# Fitting a nanobody to a helix and a strand of DUF4286

A site that sets a helix beside a β-strand asks two kinds of chemistry of a binder. The helix presents side chains that need a matching shape, while the strand offers backbone groups that need well-aligned hydrogen-bond partners. A nanobody faces both on this target, a DUF4286 domain-containing protein from Capnocytophaga.

Target sequence: MYIYNLTAVIDESVFEAWQQWLAHSYLPAVNASALVDNVQIMRVLDSTERHYAIHHEISSAANLSAFLEEKIPQLLEEAAATFGEKALFFGTRLMISDKGAI

Starting nanobody: QVQLQESGGGLVQPGGSLRLSCAASGFTFKNKVMSWVRQAPGEGREWVSSITPPGGSAYYDDSVKGRFTIARDNVKNTLYLLMDSLKSDDTAVYYCTTFNRRGDRYTFNGVWGQGTQVTVSS

Co-folded model of the target and the binder:
């Protein structure tokens, strides 16, 4: 099991528009890719900004590679065109540890 | 069990129009965000449009704004895509799709219909 974590830091002035884009463009496009099984959206605690962690659960290394090479660049380019520097994104690739407790 | 069946595709000339339909069953259609997605030969799947429940807001990819209209009929459990001013770049297999939400968790169940072919050629 792989996790692609997309960290999003969103300026308050575009937050409502970003929520609409996330729900009605981003998530449908992620579903359309057929590469991601689940997404969980979480707010990062102890931040004075709109700071979110978006976990994408991906079942294979091949699907992870395809998602990062084919879909993420398109989606982040769309976000940049819409929100500019008021929506910042950082991605991290993770794999579920066999021990889970680490 | 979720089932989706697309229809209404065909061959048209540039500038032409088509109406696509998607018959849905196995879920509460009126409560779901419904989407159109397309896949051109040799390309990945591309989001086209979404419509919120119950007869709510429509959202479009920039490439189709002003030319395509998404609509839903919650009595017939049918999703529509009205395509006007068609271009060769619109040639693709078109699919309808949906996904599940529970709080902050979104599940993509991978259920797709067979799609309907739209071909725009001069």
């Amino acid at each position: 099991m792989y996790i692609y974590n997309l960290t999003a830091v969103i300026d308050e002035s575009v937050f409502e528009a970003w929520q609409q884009w996330l729900a009605h463009s981003y998530l449908p496009a992620v579903n359309a890719s057929a590469l991601v099984d689940n997404v969980q959206i979480m707010r990062v605690l102890d931040s004075t900004e709109r700071h979110y962690a978006i976990h994408h659960e991906i079942s294979s290394a091949a699907n992870l590679s395809a998602f990062l090479e084919e879909k993420i660049p398109q989606l982040l380019e769309e976000a940049a065109a819409t929100f500019g520097e008021k929506a910042l994104f950082f991605g991290t690739r993770l794999m579920i540890s066999d021990k889970g407790a680490i | 069990q979720v089932q989706l069946q697309e229809s209404g595709g065909g061959l048209v000339q540039p500038g032409g129009s088509l109406r696509l339909s998607c018959a849905a069953s196995g879920f509460t259609f009126k409560n779901k965000v419904m989407s159109w997605v397309r896949q051109a030969p040799g390309e990945g799947r591309e989001w086209v449009s979404s419509i919120t429940p119950p007869g709510g807001s429509a959202y479009y990819d920039d490439s189709v704004k002003g030319r395509f209209t998404i609509a839903r009929d919650n009595v017939k459990n049918t999703l529509y895509l009205l395509m006007d001013s068609l271009k060769s770049d619109d040639t693709a297999v078109y699919y309808c799709t949906t996904f599940n939400r529970r709080g902050d968790r979104y599940t993509f169940n991978g259920v797709w219909g067979q799609g309907t072919q739209v071909t725009v050629s001069s």

Numbering is sequential along each chain, with no antibody scheme applied. All structures and binding effects here are computed estimates that only experiments could confirm.

The nanobody's CDR3 loop pairs with the target strand from Asp37 to Ile41 and joins CDR2 and the framework in covering the helix from His24 to Ala32. Each trial mutates the parent, meaning the best design so far, and is compared with it.

## Trial 1: F108N

F108N is far inferior by the score. In the parent, CDR3's Phe108 nestles among the target's Val30, Asn31, Val36, Asp37 and Val39, and its backbone hydrogen-bonds to that of Asp37. The variant cannot be placed reliably, but a small, polar asparagine probably covers these valines poorly.

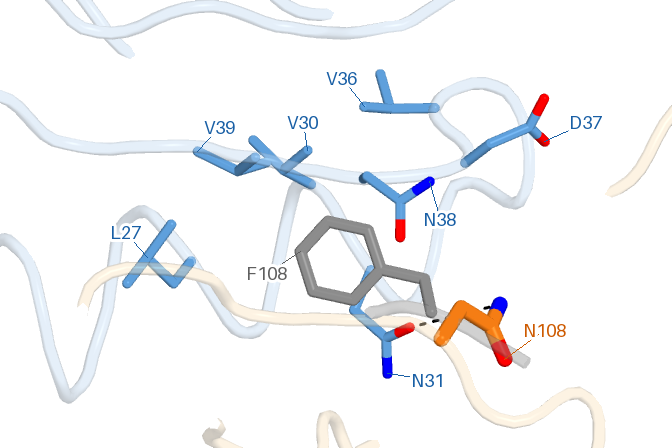
F108N beside target Val30, Asn31, Val36 and Val39, with the old side chain gray, the new one orange and target residues blue. The close-ups each come from a single predicted structure, whose polar contacts are dashed; some don't hold up in repeat predictions, and the text doesn't count them.

## Trial 2: Y59Q and R105E

Together, Y59Q and R105E score as far inferior. CDR2's Tyr59 rests against the target's His24 and hydrogen-bonds to it. CDR3's Arg105 touches target Asn38, hydrogen-bonds to Gln40 and forms a salt bridge with Glu57. Glutamate could turn that attraction into repulsion, though neither mutation is isolated here.

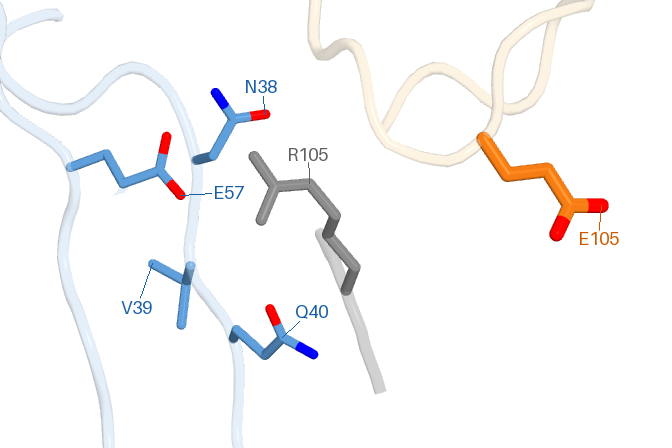
R105E overlaid on the parent's pose, near target Asn38, Gln40 and Glu57.

## Trial 3: S50Y and T97R

The score puts S50Y with T97R far below the parent. CDR2's Ser50 only grazes the target's His24 and Pro28, while CDR3's Thr97 hydrogen-bonds to target Asn31. Both replacements are much larger, so either might crowd the helix.

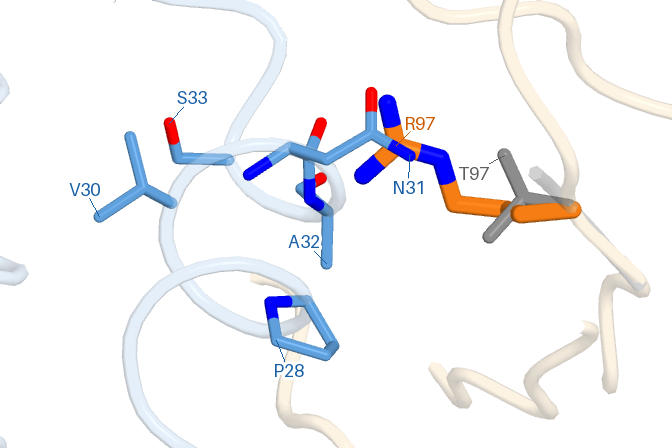
T97R overlaid on the parent's pose, near target Pro28, Asn31 and Ala32.

## Trial 4: Y59L and R105Q

Pairing Y59L with R105Q gives an inferior score. Leucine lacks the hydroxyl for bonding to the target's His24, and glutamine cannot form a salt bridge with its Glu57. The drop is milder than in trial 2, perhaps because glutamine avoids repulsion or leucine preserves some packing.

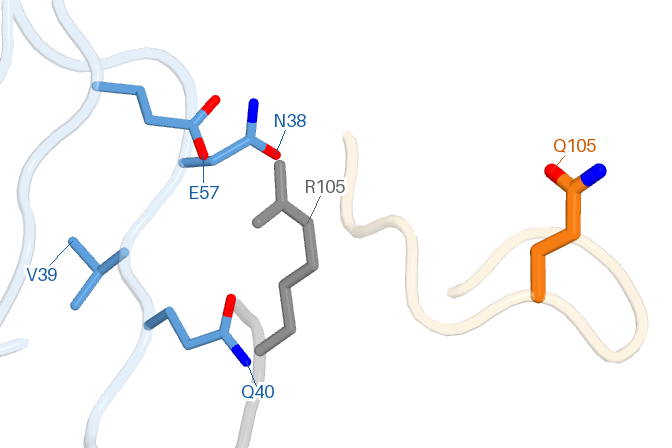
R105Q overlaid on the parent's pose, near target Asn38, Gln40 and Glu57.

## Trial 5: T52S and F108Y

With T52S and F108Y, the design is far inferior by the score. CDR2's Thr52, which leans against target His24, loses a methyl group, while the ring at 108 gains a hydroxyl near the target's valines. Burying a hydroxyl can be costly, but this trial cannot separate the two mutations.

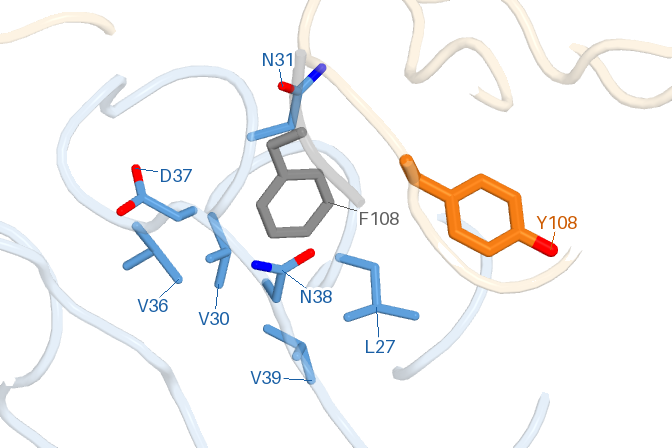
F108Y overlaid on the parent's pose, among target Val30, Val36 and Val39.

## Trial 6: T107N

T107N alone yields a greatly inferior score. Thr107 sits in the strand-pairing stretch of CDR3 and hydrogen-bonds to the target's Asn38. Asparagine is also polar, but it may lack the necessary geometry, and it favors an extended backbone less than β-branched threonine does.

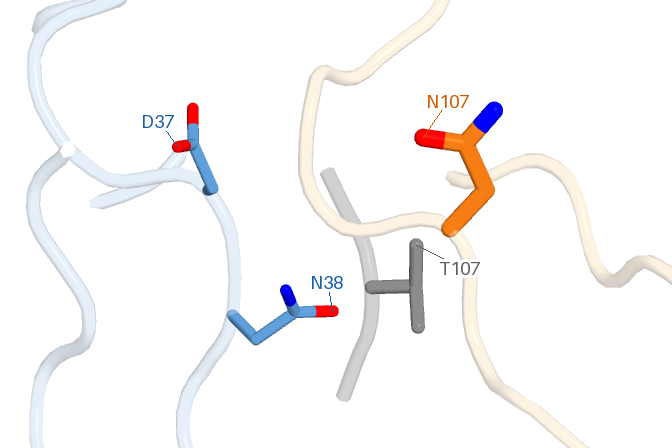
T107N overlaid on the parent's pose, beside target Asp37 and Asn38.

## Trial 7: T98N

By the score, T98N is inferior by a wide margin. CDR3's Thr98 bonds to target Asn31 through its backbone, which asparagine could also do, so that contact does not explain the loss. Threonine may help shape the base of the loop.

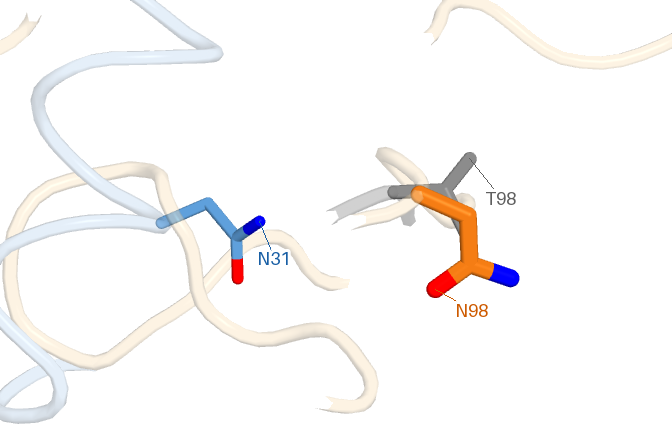
T98N overlaid on the parent's pose, beside target Asn31.

## Trial 8: R105E and T107R

Combining R105E and T107R makes the design inferior by the score. It gives up the positive charge facing target Glu57 and the threonine bonded to target Asn38. The loss is smaller than in trial 2, which also includes R105E, but without a dependable model of either complex the reason is unclear.

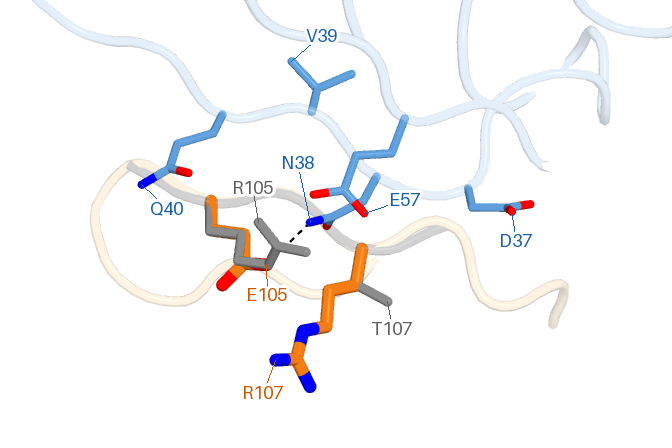
R105E and T107R near target Asp37, Asn38, Gln40 and Glu57.

## Trial 9: T97N and F108L

T97N plus F108L scores as far inferior, and the starting design remains the parent. Leucine is hydrophobic but may fill the space beside the target's valines less well than phenylalanine. Asparagine at 97 may also disturb the hydrogen bond to target Asn31, and either could account for the result.

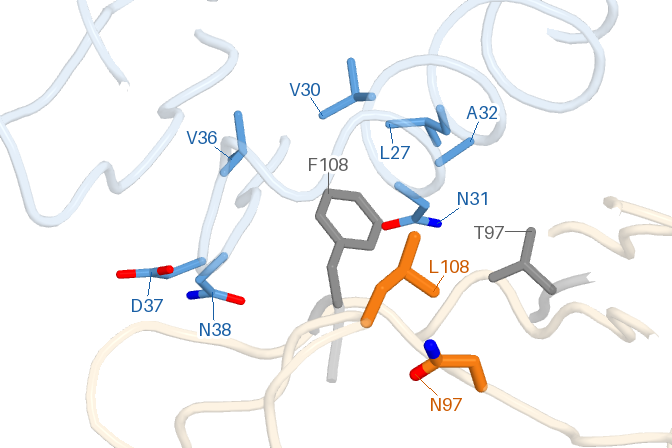
F108L and T97N near target Val30, Asn31, Ala32 and Val36.

## Trial 10: T52S

On its own, T52S is superior by the score, and this variant becomes the parent. Serine keeps threonine's contact with target His24, and the nanobody's Val33 now meets that histidine too. Elsewhere, Arg105 loses its hydrogen bond to target Gln40. Removing the methyl group may let the loops settle around His24. The result also points to F108Y as the likely liability in trial 5.

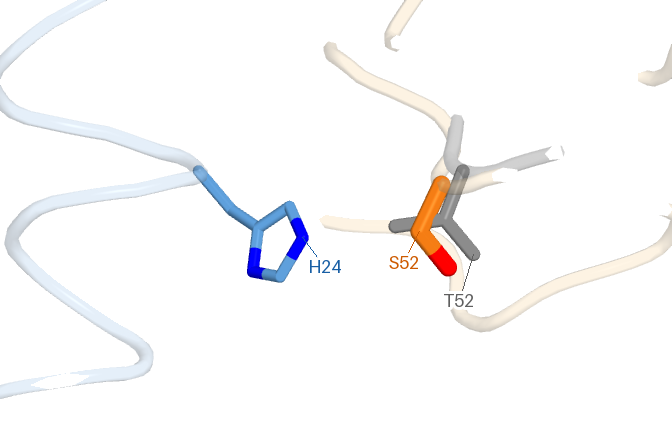
T52S beside target His24.

## Trial 11: V33Y

Against the new parent, V33Y is far inferior by the score. CDR1's Val33 lies against target His24, and the tyrosine variant has no reliable placement. A large ring probably needs more room than this spot offers.

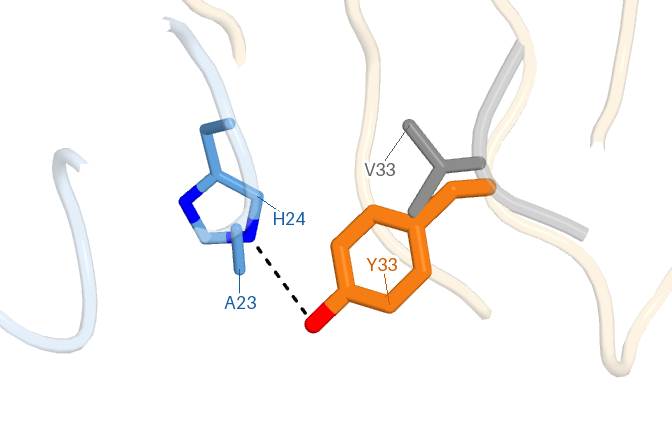
V33Y beside target Ala23 and His24.

## Trial 12: Y106N and F108S

The combination of Y106N and F108S earns a far inferior score. CDR3's Tyr106 covers the target's Leu27 and Ile41 while pairing with the backbone of its Val39. Replacing both Tyr106 and Phe108 with small polar residues presumably strips away much of the loop's hydrophobic contact.

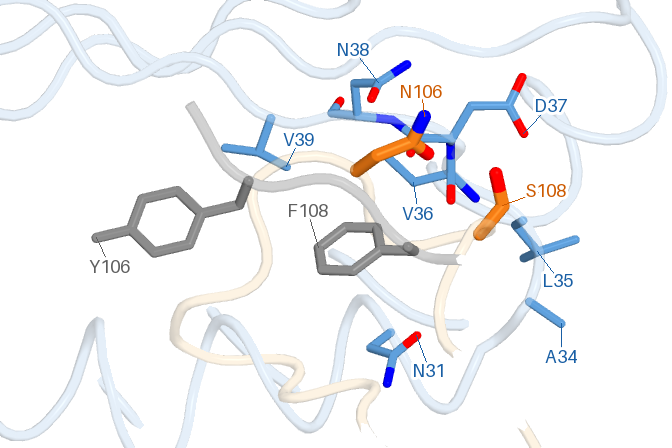
F108S and Y106N overlaid on the parent's pose, near target Asn31, Val36 and Val39.

## Trial 13: R105L and Y106G

R105L with Y106G is greatly inferior by the score. Leucine offers no charge to target Glu57, and glycine has no side chain to cover target Leu27 and Ile41. Glycine's flexibility could also loosen the strand pairing, though each mutation's share is unknown.

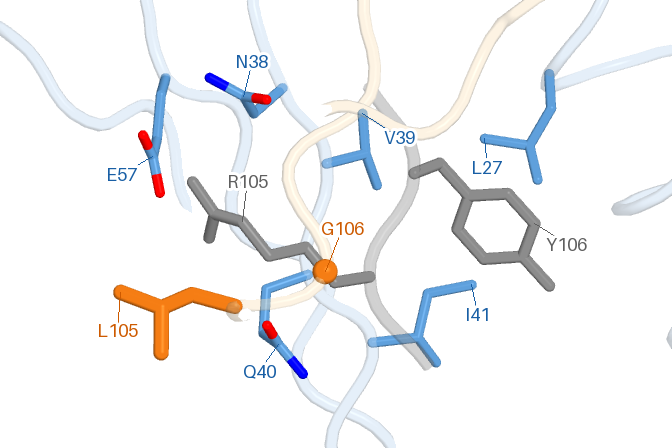
R105L and Y106G overlaid on the parent's pose, near target Leu27, Ile41 and Glu57.

## Trial 14: P54D

P54D leaves the score essentially level, so the parent is unchanged. Neither proline nor aspartate at this CDR2 position makes lasting contact with the target, which may explain the tolerance. The nanobody's Ser50 gains contact with target Pro28, to no evident benefit.

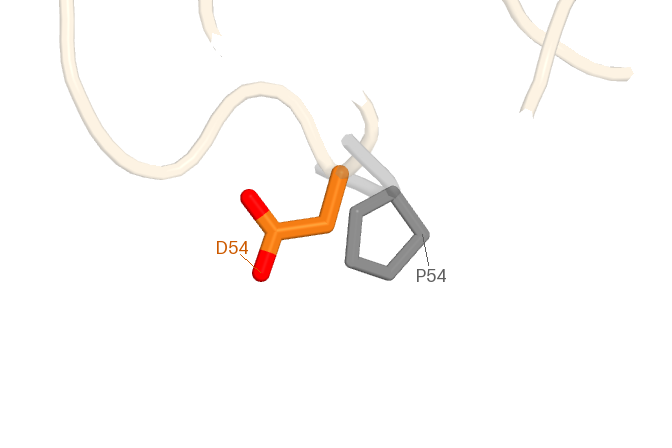
P54D, with no target residue close enough to be drawn.

## Trial 15: T107R and F108Y

The score rates T107R with F108Y as far inferior. Arginine replaces the compact partner of target Asn38, and tyrosine again brings a hydroxyl toward the target's valines. This fits the suspicion about F108Y without isolating it.

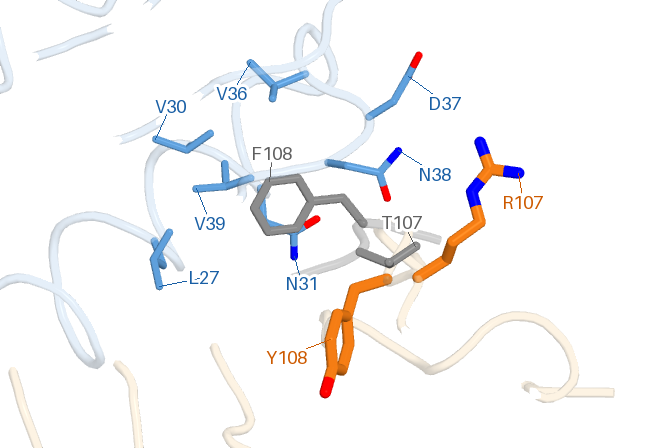
F108Y and T107R overlaid on the parent's pose, near target Val30, Val36, Asn38 and Val39.

## Trial 16: P54D and D104N

P54D together with D104N is superior by the score, and both are carried forward. Asp54 still has no stable target contact. In CDR3, Asn104 keeps aspartate's backbone pairing with target Ile41 and trades packing against that residue for an added hydrogen bond to its backbone. Next door, Arg105 goes from resting against target Gln40 to hydrogen-bonding with it again.

Since P54D alone changes little, D104N is the likely source of the gain. An amide can donate a hydrogen bond to a backbone carbonyl, which a carboxylate cannot.

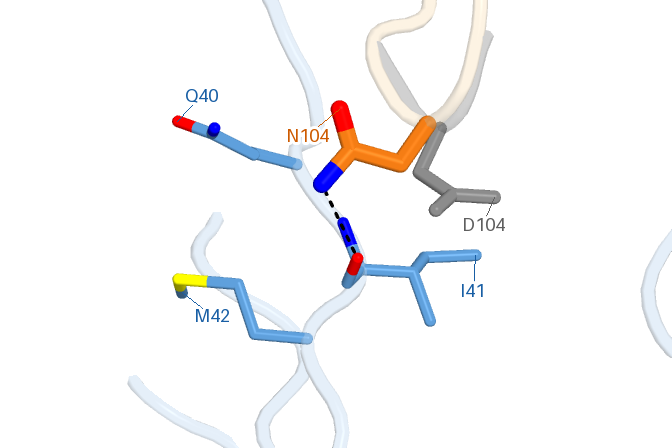
D104N beside target Gln40, Ile41 and Met42.

## The design with T52S, P54D and D104N

The best design overall carries T52S, P54D and D104N. It is far superior to the start by the score, and its interface is predicted with moderate confidence.

Final sequence: QVQLQESGGGLVQPGGSLRLSCAASGFTFKNKVMSWVRQAPGEGREWVSSISPDGGSAYYDDSVKGRFTIARDNVKNTLYLLMDSLKSDDTAVYYCTTFNRRGNRYTFNGVWGQGTQVTVSS

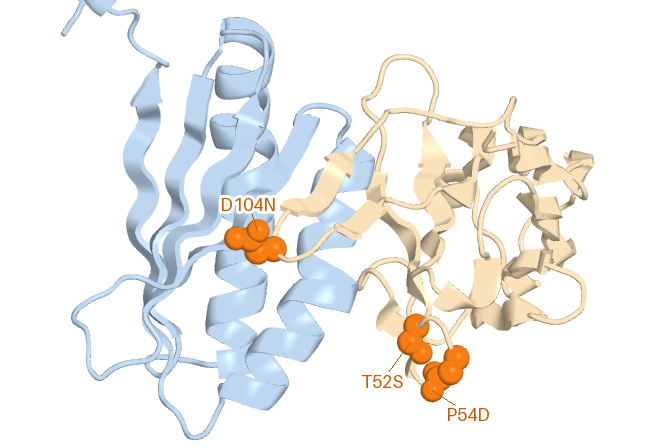
The whole final complex, with the target pale blue, the nanobody pale orange and the side chains that differ from the start as orange spheres.

## What this target wants from a binder

Along the strand, the predictions favor an extended CDR3 that pairs with the target's backbone. They favor phenylalanine at 108 against the target's valines, threonine at 107 facing its Asn38, and a neutral amide at 104 beside its Ile41. The nanobody's positive Arg105 and aromatic Tyr106 also look worth keeping, though they are tested only in double mutations.

Along the helix, the predictions favor compact nanobody residues: Ser52 and Val33 around target His24, and Thr98 and probably Thr97 by target Asn31. The nanobody's Val37, Trp47, Phe99 and Trp112 add packing there but are untested, while position 54 tolerates aspartate.

For predicted binding, the things to avoid are small or polar replacements for the CDR3 rings at 106 and 108, loss of the positive charge facing target Glu57, asparagine at 98 or 107, and added bulk against the helix.